Minibinder design review: a bacterial DUF2442 domain-containing protein

The target is a DUF2442 domain-containing protein from bacteria.

Target sequence: MTISERLTDERVSDVRCTDDTLTVDLMDGRTISVPLAWFPRLATGTPAQRANWQPCAGGLGIHWPDLDEDLSTAGLLAGNPVPRAA

Starting binder sequence: NLNRSGPVMEVASRVQRTEDYTISLWLYLDDDNYFLIGYFIRDKKTGEVYDDPELHMYVENLADYSDADKQAILDDARVAALRKYGFPVVR

In silico complex, binder last:
Amino acid sequence: MTISERLTDERVSDVRCTDDTLTVDLMDGRTISVPLAWFPRLATGTPAQRANWQPCAGGLGIHWPDLDEDLSTAGLLAGNPVPRAA
Amino acid sequence: NLNRSGPVMEVASRVQRTEDYTISLWLYLDDDNYFLIGYFIRDKKTGEVYDDPELHMYVENLADYSDADKQAILDDARVAALRKYGFPVVR
Repeated sequence: MTISERLTDERVSDVRCTDDTLTVDLMDGRTISVPLAWFPRLATGTPAQRANWQPCAGGLGIHWPDLDEDLSTAGLLAGNPVPRAA
Repeated sequence: NLNRSGPVMEVASRVQRTEDYTISLWLYLDDDNYFLIGYFIRDKKTGEVYDDPELHMYVENLADYSDADKQAILDDARVAALRKYGFPVVR
């Protein structure tokens, strides 16, 4: 629960990867960094493949076409490293 | 439409990867106590993507929805989204 009536915005603004860290900036100015190893499809990609991302789901998702991976910004905030498989 | 600015909380997610497509779905709770569903489908044969939209359903008390209830909501949305764009529904 937020402390006040502050409006947050979890839409992705930028994504950066190092060899070991995924970092995501949100439209509301928050930045999230998590271990890249949480996402094996990202971790096994090349730097170019990881840099090739696009927003999806209205900006609440991040899609990597080369790696067939989709992550939710709200999921990153909640600490949910991978979506549940069907 | 998930283009709204404003707080959401992810309360469930699901992915299905087949030879023909990948579909990812997320169940969000917004600050007005509505469930919203985002999804993203990539057609593996054509490269086309589909990520259009949402279920708005008022939630009086999130505690009334078990993990299984949330997954059932996502499964209904998965089937509907796949059918909307003409993909085979795989169990």

All structures and binding outcomes described here are computed predictions, not measurements.

Step 1. The template, meaning the best design so far, is initially the starting binder. E10R reverses the charge of a glutamate on its first strand that hydrogen bonds to target S72 and the G75 backbone and rests against A74 and G75. The mutation is predicted to be strongly deleterious. The variant cannot be placed reliably on the target. A carboxylate probably suits the hydrogen bond donors at this helical site, where a long, positive arginine cannot replace it.

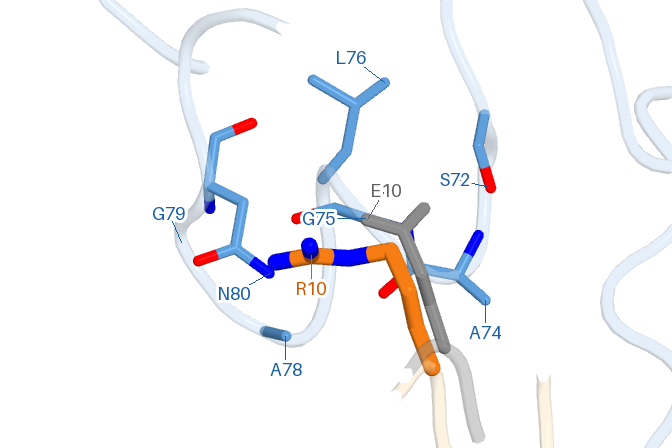
E10R overlaid on the template's pose, with the old side chain gray, the new one orange, and target residues, including S72, A74 and G75, blue. Only one of the repeated predictions is pictured each time, with dashes for its possible hydrogen bonds; some don't hold up in repeat predictions, and the text doesn't count them.

Step 2. R17G removes a first-strand side chain that forms salt bridges with target D68 and E69, hydrogen bonds to the D68 backbone, and lies against the like-charged R41. Predicted affinity decreases sharply, and no dependable binding mode emerges. Pairing with the acidic patch likely outweighs any repulsion from target R41, and glycine may also loosen the strand.

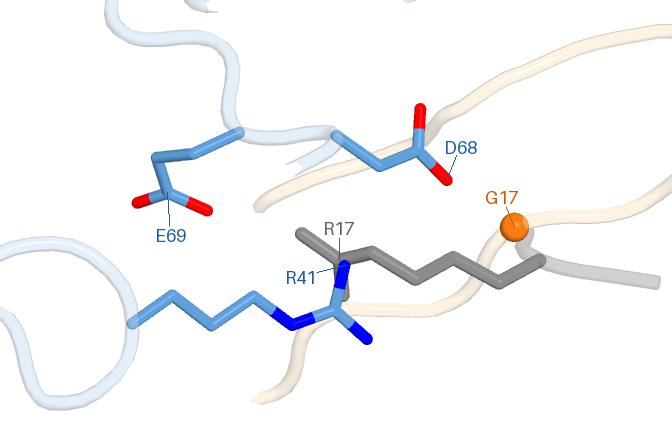
R17G beside target R41, D68 and E69.

Step 3. W26D puts aspartate on the binder's second strand, where tryptophan lies across target D70, L71 and S72. The predicted effect is highly deleterious, leaving the binder's position uncertain. Plausible causes are the loss of a broad packing surface and the arrival of a negative charge beside target D70.

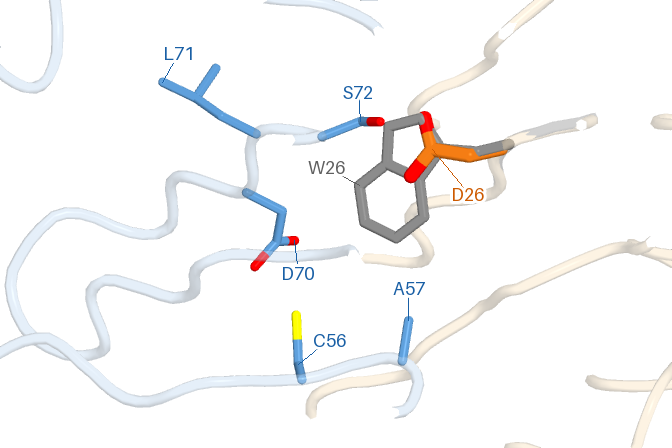
W26D overlaid on the template's pose, near target D70, L71 and S72.

Step 4. E10D shortens the binder side chain that reaches target S72, A74 and G75, while keeping its charge. There is a large decrease in predicted affinity, with no well-defined complex. Negative charge alone appears insufficient: aspartate is one methylene shorter and may fall short of the hydrogen bonds that glutamate makes.

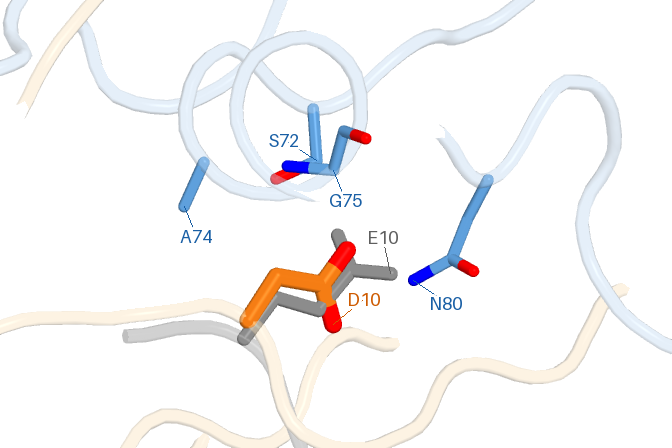
E10D superimposed on the template's pose, near target S72, A74 and G75.

Step 5. R17K substitutes another positive residue for the binder arginine paired with target D68 and E69. This is predicted to be strongly deleterious, and the lysine's contacts cannot be assigned. Arginine's flat guanidinium group can engage carboxylates and a backbone carbonyl together, an arrangement that lysine's amine probably cannot reproduce.

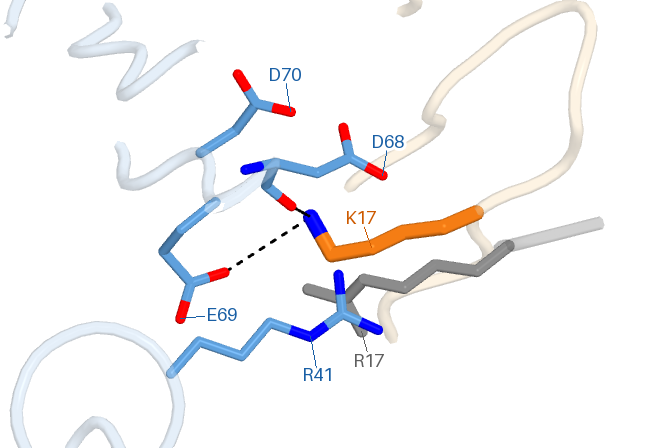
R17K with target R41, D68, E69 and D70.

Step 6. S24H introduces an imidazole ring on the second strand, where the binder's serine touches and hydrogen bonds to target D70. Predicted affinity decreases greatly, and the variant has no reliable docking position. The space over target D70 may admit only a small hydrogen bond donor, so that histidine pushes the surfaces apart.

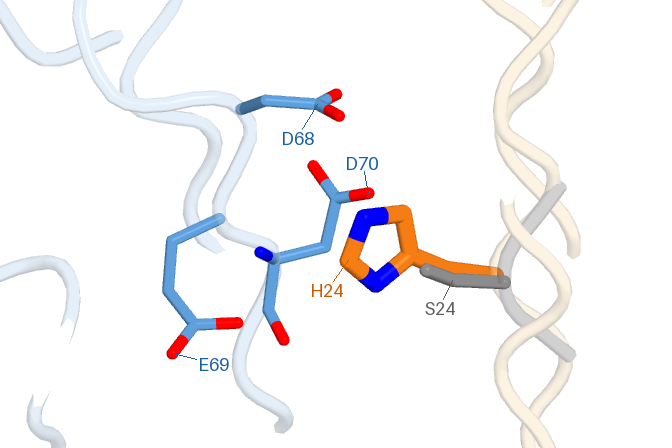
S24H overlaid on the template's pose, beside target D68, E69 and D70.

Step 7. N3S alters a residue in the binder's N-terminal loop that has no lasting contact with the target. The mutation is predicted to be deleterious, though less so than the preceding ones. The bound arrangement becomes uncertain, and the contacts do not explain why.

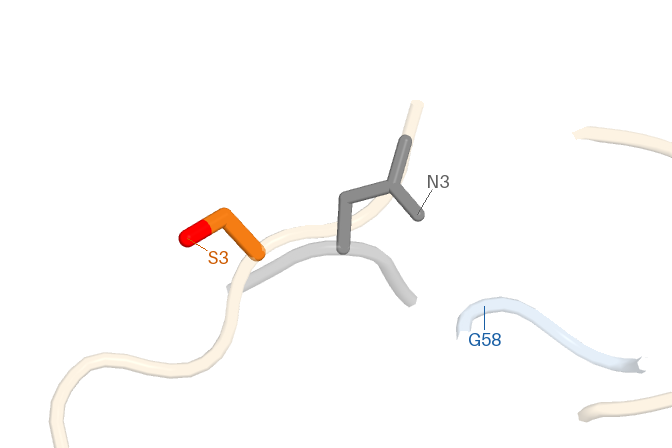
N3S superimposed on the template's pose, with target G58.

Step 8. Y28I replaces a second-strand tyrosine that hydrogen bonds to target S72 and leans on A74. A steep decrease in predicted affinity follows, without a trustworthy placement of the binder. Isoleucine is short and branches next to the backbone, so it may lack the reach or shape to cover this surface.

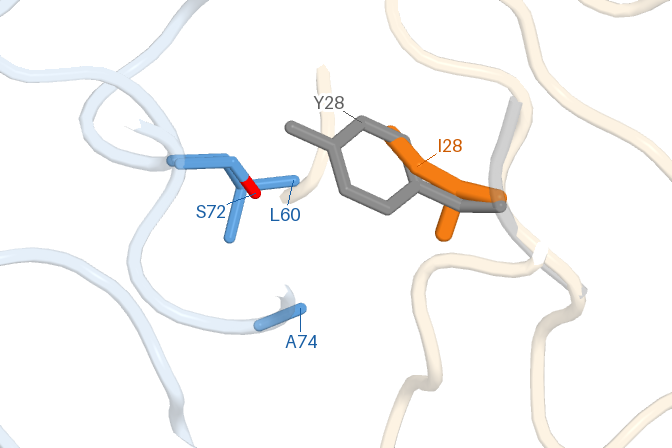
Y28I overlaid on the template's pose, near target L60, S72 and A74.

Step 9. R17Y sets an aromatic ring where the binder's arginine lies along target R41 and bridges to D68 and E69. It is predicted to be highly deleterious, and the interface is left unresolved. Taken with glycine and lysine, tyrosine suggests that this site needs both the charge and the hydrogen bonding geometry of arginine.

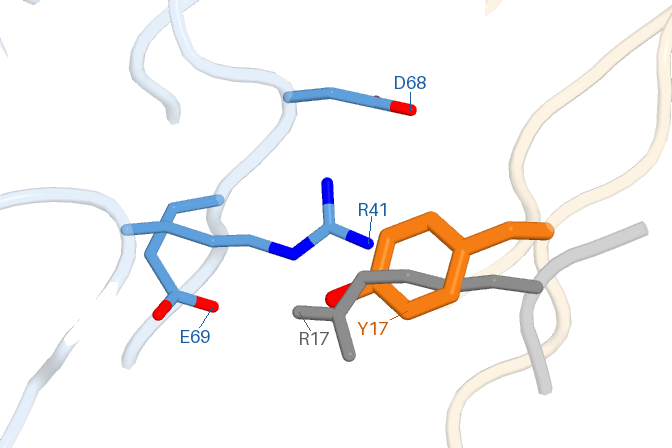
R17Y next to target R41, D68 and E69.

Step 10. E10N exchanges the binder carboxylate that bonds to target S72 and the G75 backbone for a shorter, neutral amide. Predicted affinity decreases sharply, and no binding mode stands out. Arginine, aspartate and asparagine all fare poorly here, which points to a need for glutamate's length and charge together.

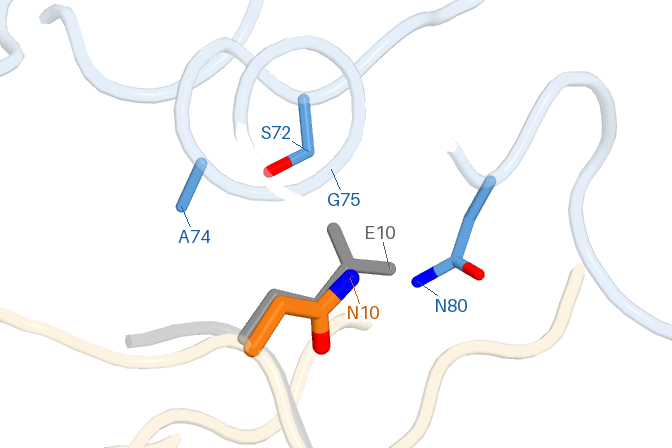
E10N superimposed on the template's pose, near target S72, A74 and G75.

Step 11. F40V, made on the still unchanged starting binder, shrinks a third-strand residue that sits against target C56, H63 and D70. The mutation is predicted to be strongly beneficial and joins the template. Valine keeps contact with target C56 and D70. Elsewhere, binder W26 meets target C56, binder R42 meets target P65, and binder V15 forms a backbone-to-backbone hydrogen bond with target A85. A compact side chain that favors strands probably lets the sheet settle where phenylalanine crowds it.

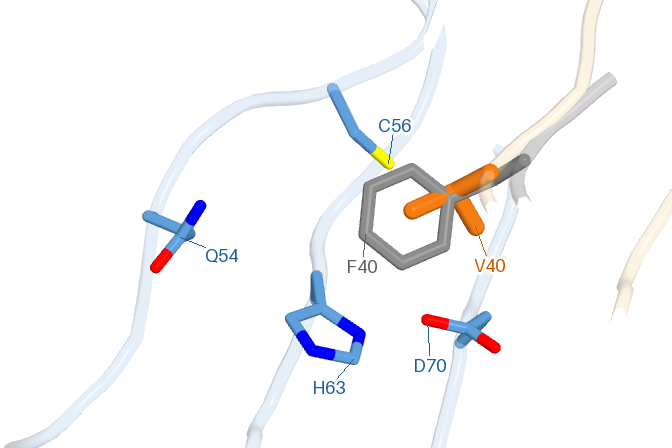
F40V among target Q54, C56, H63 and D70.

Step 12. D52G removes an acidic side chain on the binder's fourth strand that has no persistent target contact. Predicted affinity increases, and the mutation is carried forward with F40V. The glycine only grazes target A57, and the backbone bond between binder V15 and target A85 disappears, so contacts do not account for the gain. Added backbone freedom, or less negative charge facing an acidic target, might contribute.

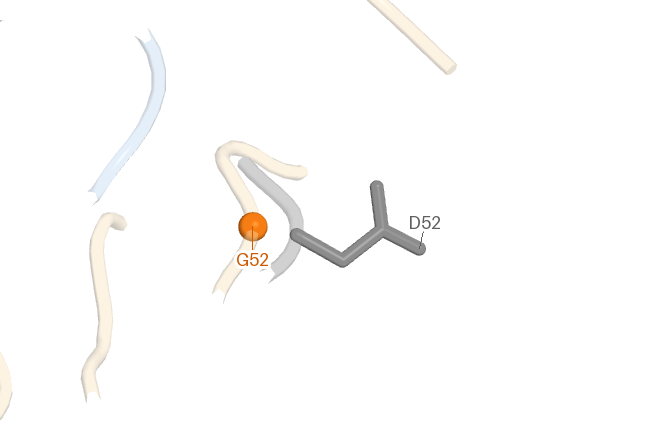
D52G, with no target residue near enough to be drawn.

Step 13. P53L changes the next fourth-strand residue, a proline touching target A57 and G58. The predicted effect is beneficial, and the template now holds F40V, D52G and P53L. Leucine retains those contacts and also reaches target L60. Extra hydrophobic packing on this loop is a likely reason, though replacing proline may also relax the strand.

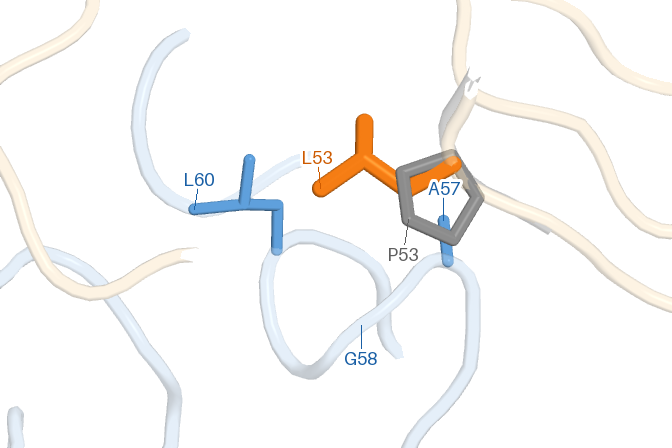
P53L beside target A57, G58 and L60.

Step 14. K70E reverses a charge on the binder's helix, at a position without steady target contact. It is predicted to be neutral and is not kept. The glutamate likewise finds no partner. Binder S13 gains contact with target P83 and a hydrogen bond to the R84 backbone, while binder R4 approaches the like-charged target R6 and binder W26 loses target G61. The helix position seems too peripheral for its charge to matter.

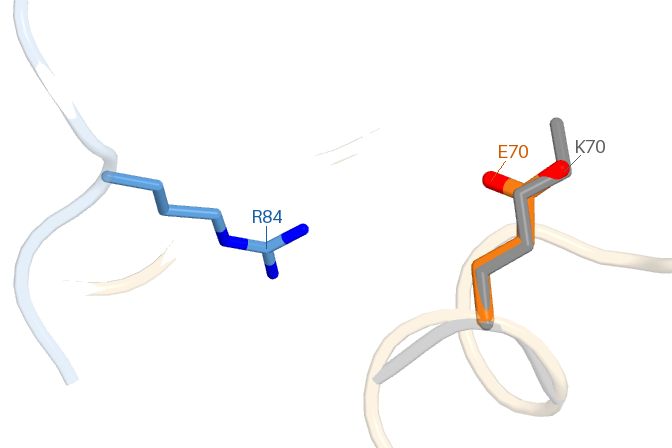
K70E shown with target R84.

Step 15. S5H enlarges a binder loop residue that only brushes target T8, D9 and R11. Predicted affinity is essentially unchanged, so the template keeps serine. Histidine does form hydrogen bonds to target D9 and R11, but such bonds between loops may do little more than replace those made with water.

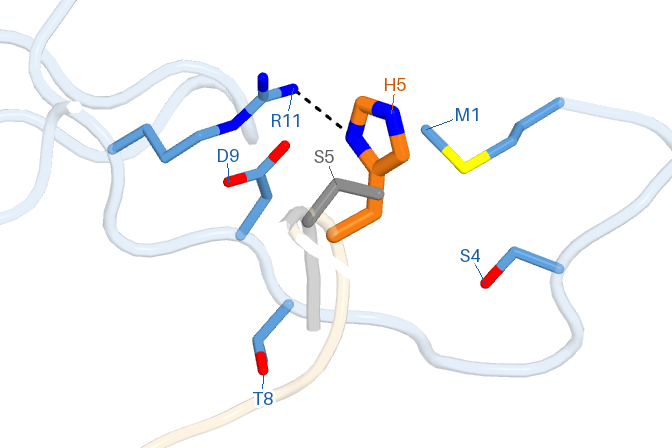
S5H near target T8, D9 and R11.

Step 16. D67N neutralizes an aspartate on the binder's helix that makes no sustained contact with the target. The predicted effect is neutral, and the template stands. Asparagine also stays out of the interface, while binder W26 loses contact with target G61. As in step 14, that contact appears dispensable.

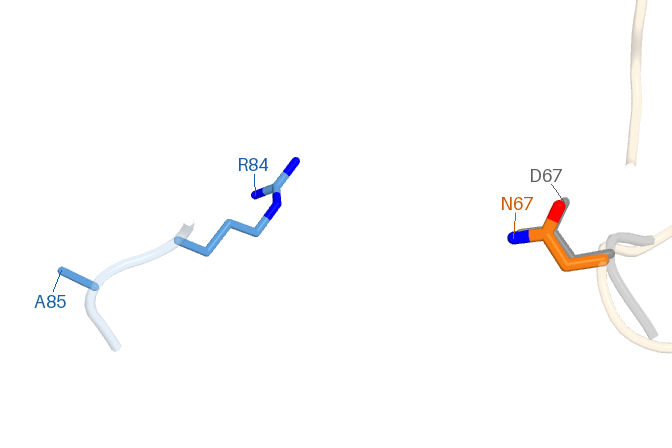
D67N shown with target R84 and A85.

Step 17. Y28M puts a flexible, unbranched side chain in place of the binder tyrosine, which now touches target L60 and A74 and hydrogen bonds to S72. Predicted affinity holds about level, and the mutation is not adopted. Methionine contacts only target L60. Binder S5 gains contact with target D9 and a backbone bond to target E10, and binder V15 regains its bond to target A85. Meanwhile, binder V8 loses target L60, binder L53 loses target G58, and binder E10 loses its bond to target G75. These shifts may offset one another. Methionine may reach further than isoleucine in step 8, although the templates differ.

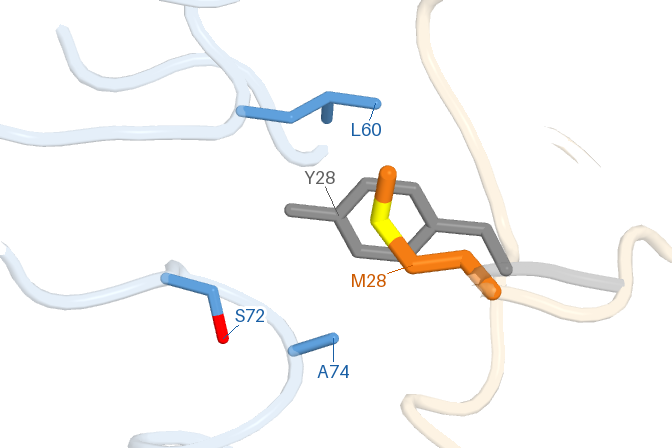
Y28M with target L60, S72 and A74.

Step 18. Y28F removes the hydroxyl through which the binder tyrosine bonds to target S72, leaving the ring that meets L60 and A74. The mutation is predicted to be neutral, and tyrosine stays. Phenylalanine lies against target L60, S72 and A74. Binder S5 makes the same gains as in step 17, while binder E10 loses its contact with target A74 and its bond to G75, and binder W26 loses target G61. Hydrophobic reach appears to matter more here than the hydroxyl.

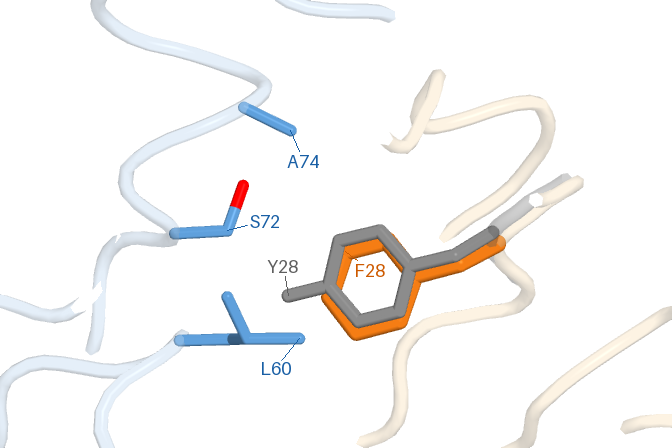
Y28F with target L60, S72 and A74.

The best design in the series combines F40V, D52G and P53L. Its predicted affinity is far higher than that of the starting binder, and its interface is modelled with confidence.

Final binder sequence: NLNRSGPVMEVASRVQRTEDYTISLWLYLDDDNYFLIGYVIRDKKTGEVYDGLELHMYVENLADYSDADKQAILDDARVAALRKYGFPVVR

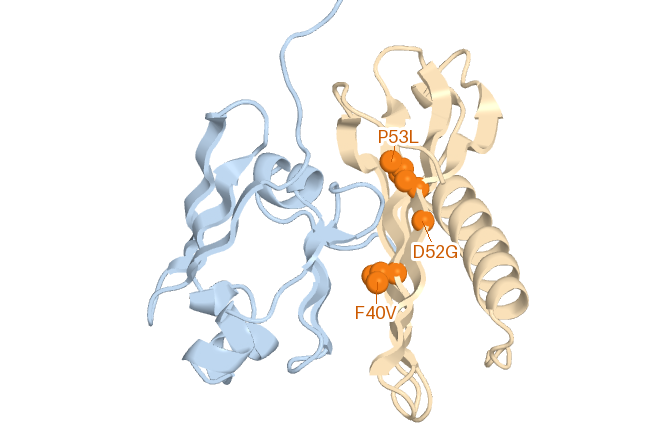
The final complex, with the target pale blue, the binder pale orange, and the mutations F40V, D52G and P53L marked by orange spheres.

The predictions favor a binder whose sheet closely matches the target strand from D68 to S72. At the acidic end, binder R17 pairs with target D68 and E69, supported by binder T22 and K44, which contact D68 but are not varied here. In the middle, a small donor at binder position 24 bonds to target D70, and the broad ring of binder W26 covers target D70 to S72. At the other end, binder position 10 favors glutamate to reach target S72 and the G75 backbone.

Around this core, the predictions favor a compact hydrophobic residue at binder position 40, facing target C56, H63 and D70. They also favor glycine at binder position 52 and leucine at 53, the latter against the target loop from A57 to L60. Binder position 28 accepts tyrosine, phenylalanine or methionine in the final template, suggesting a need for a long or aromatic side chain.

The changes to avoid, by these predictions, are replacing binder E10 or R17, even with residues of the same charge, adding bulk at position 24, putting an acid at 26, and using a short, branched residue at 28. Binder N3 is best retained, though the reason is unclear. The charge changes tried on the binder's helix and the extra hydrogen bonds from its position 5 bring no predicted gain.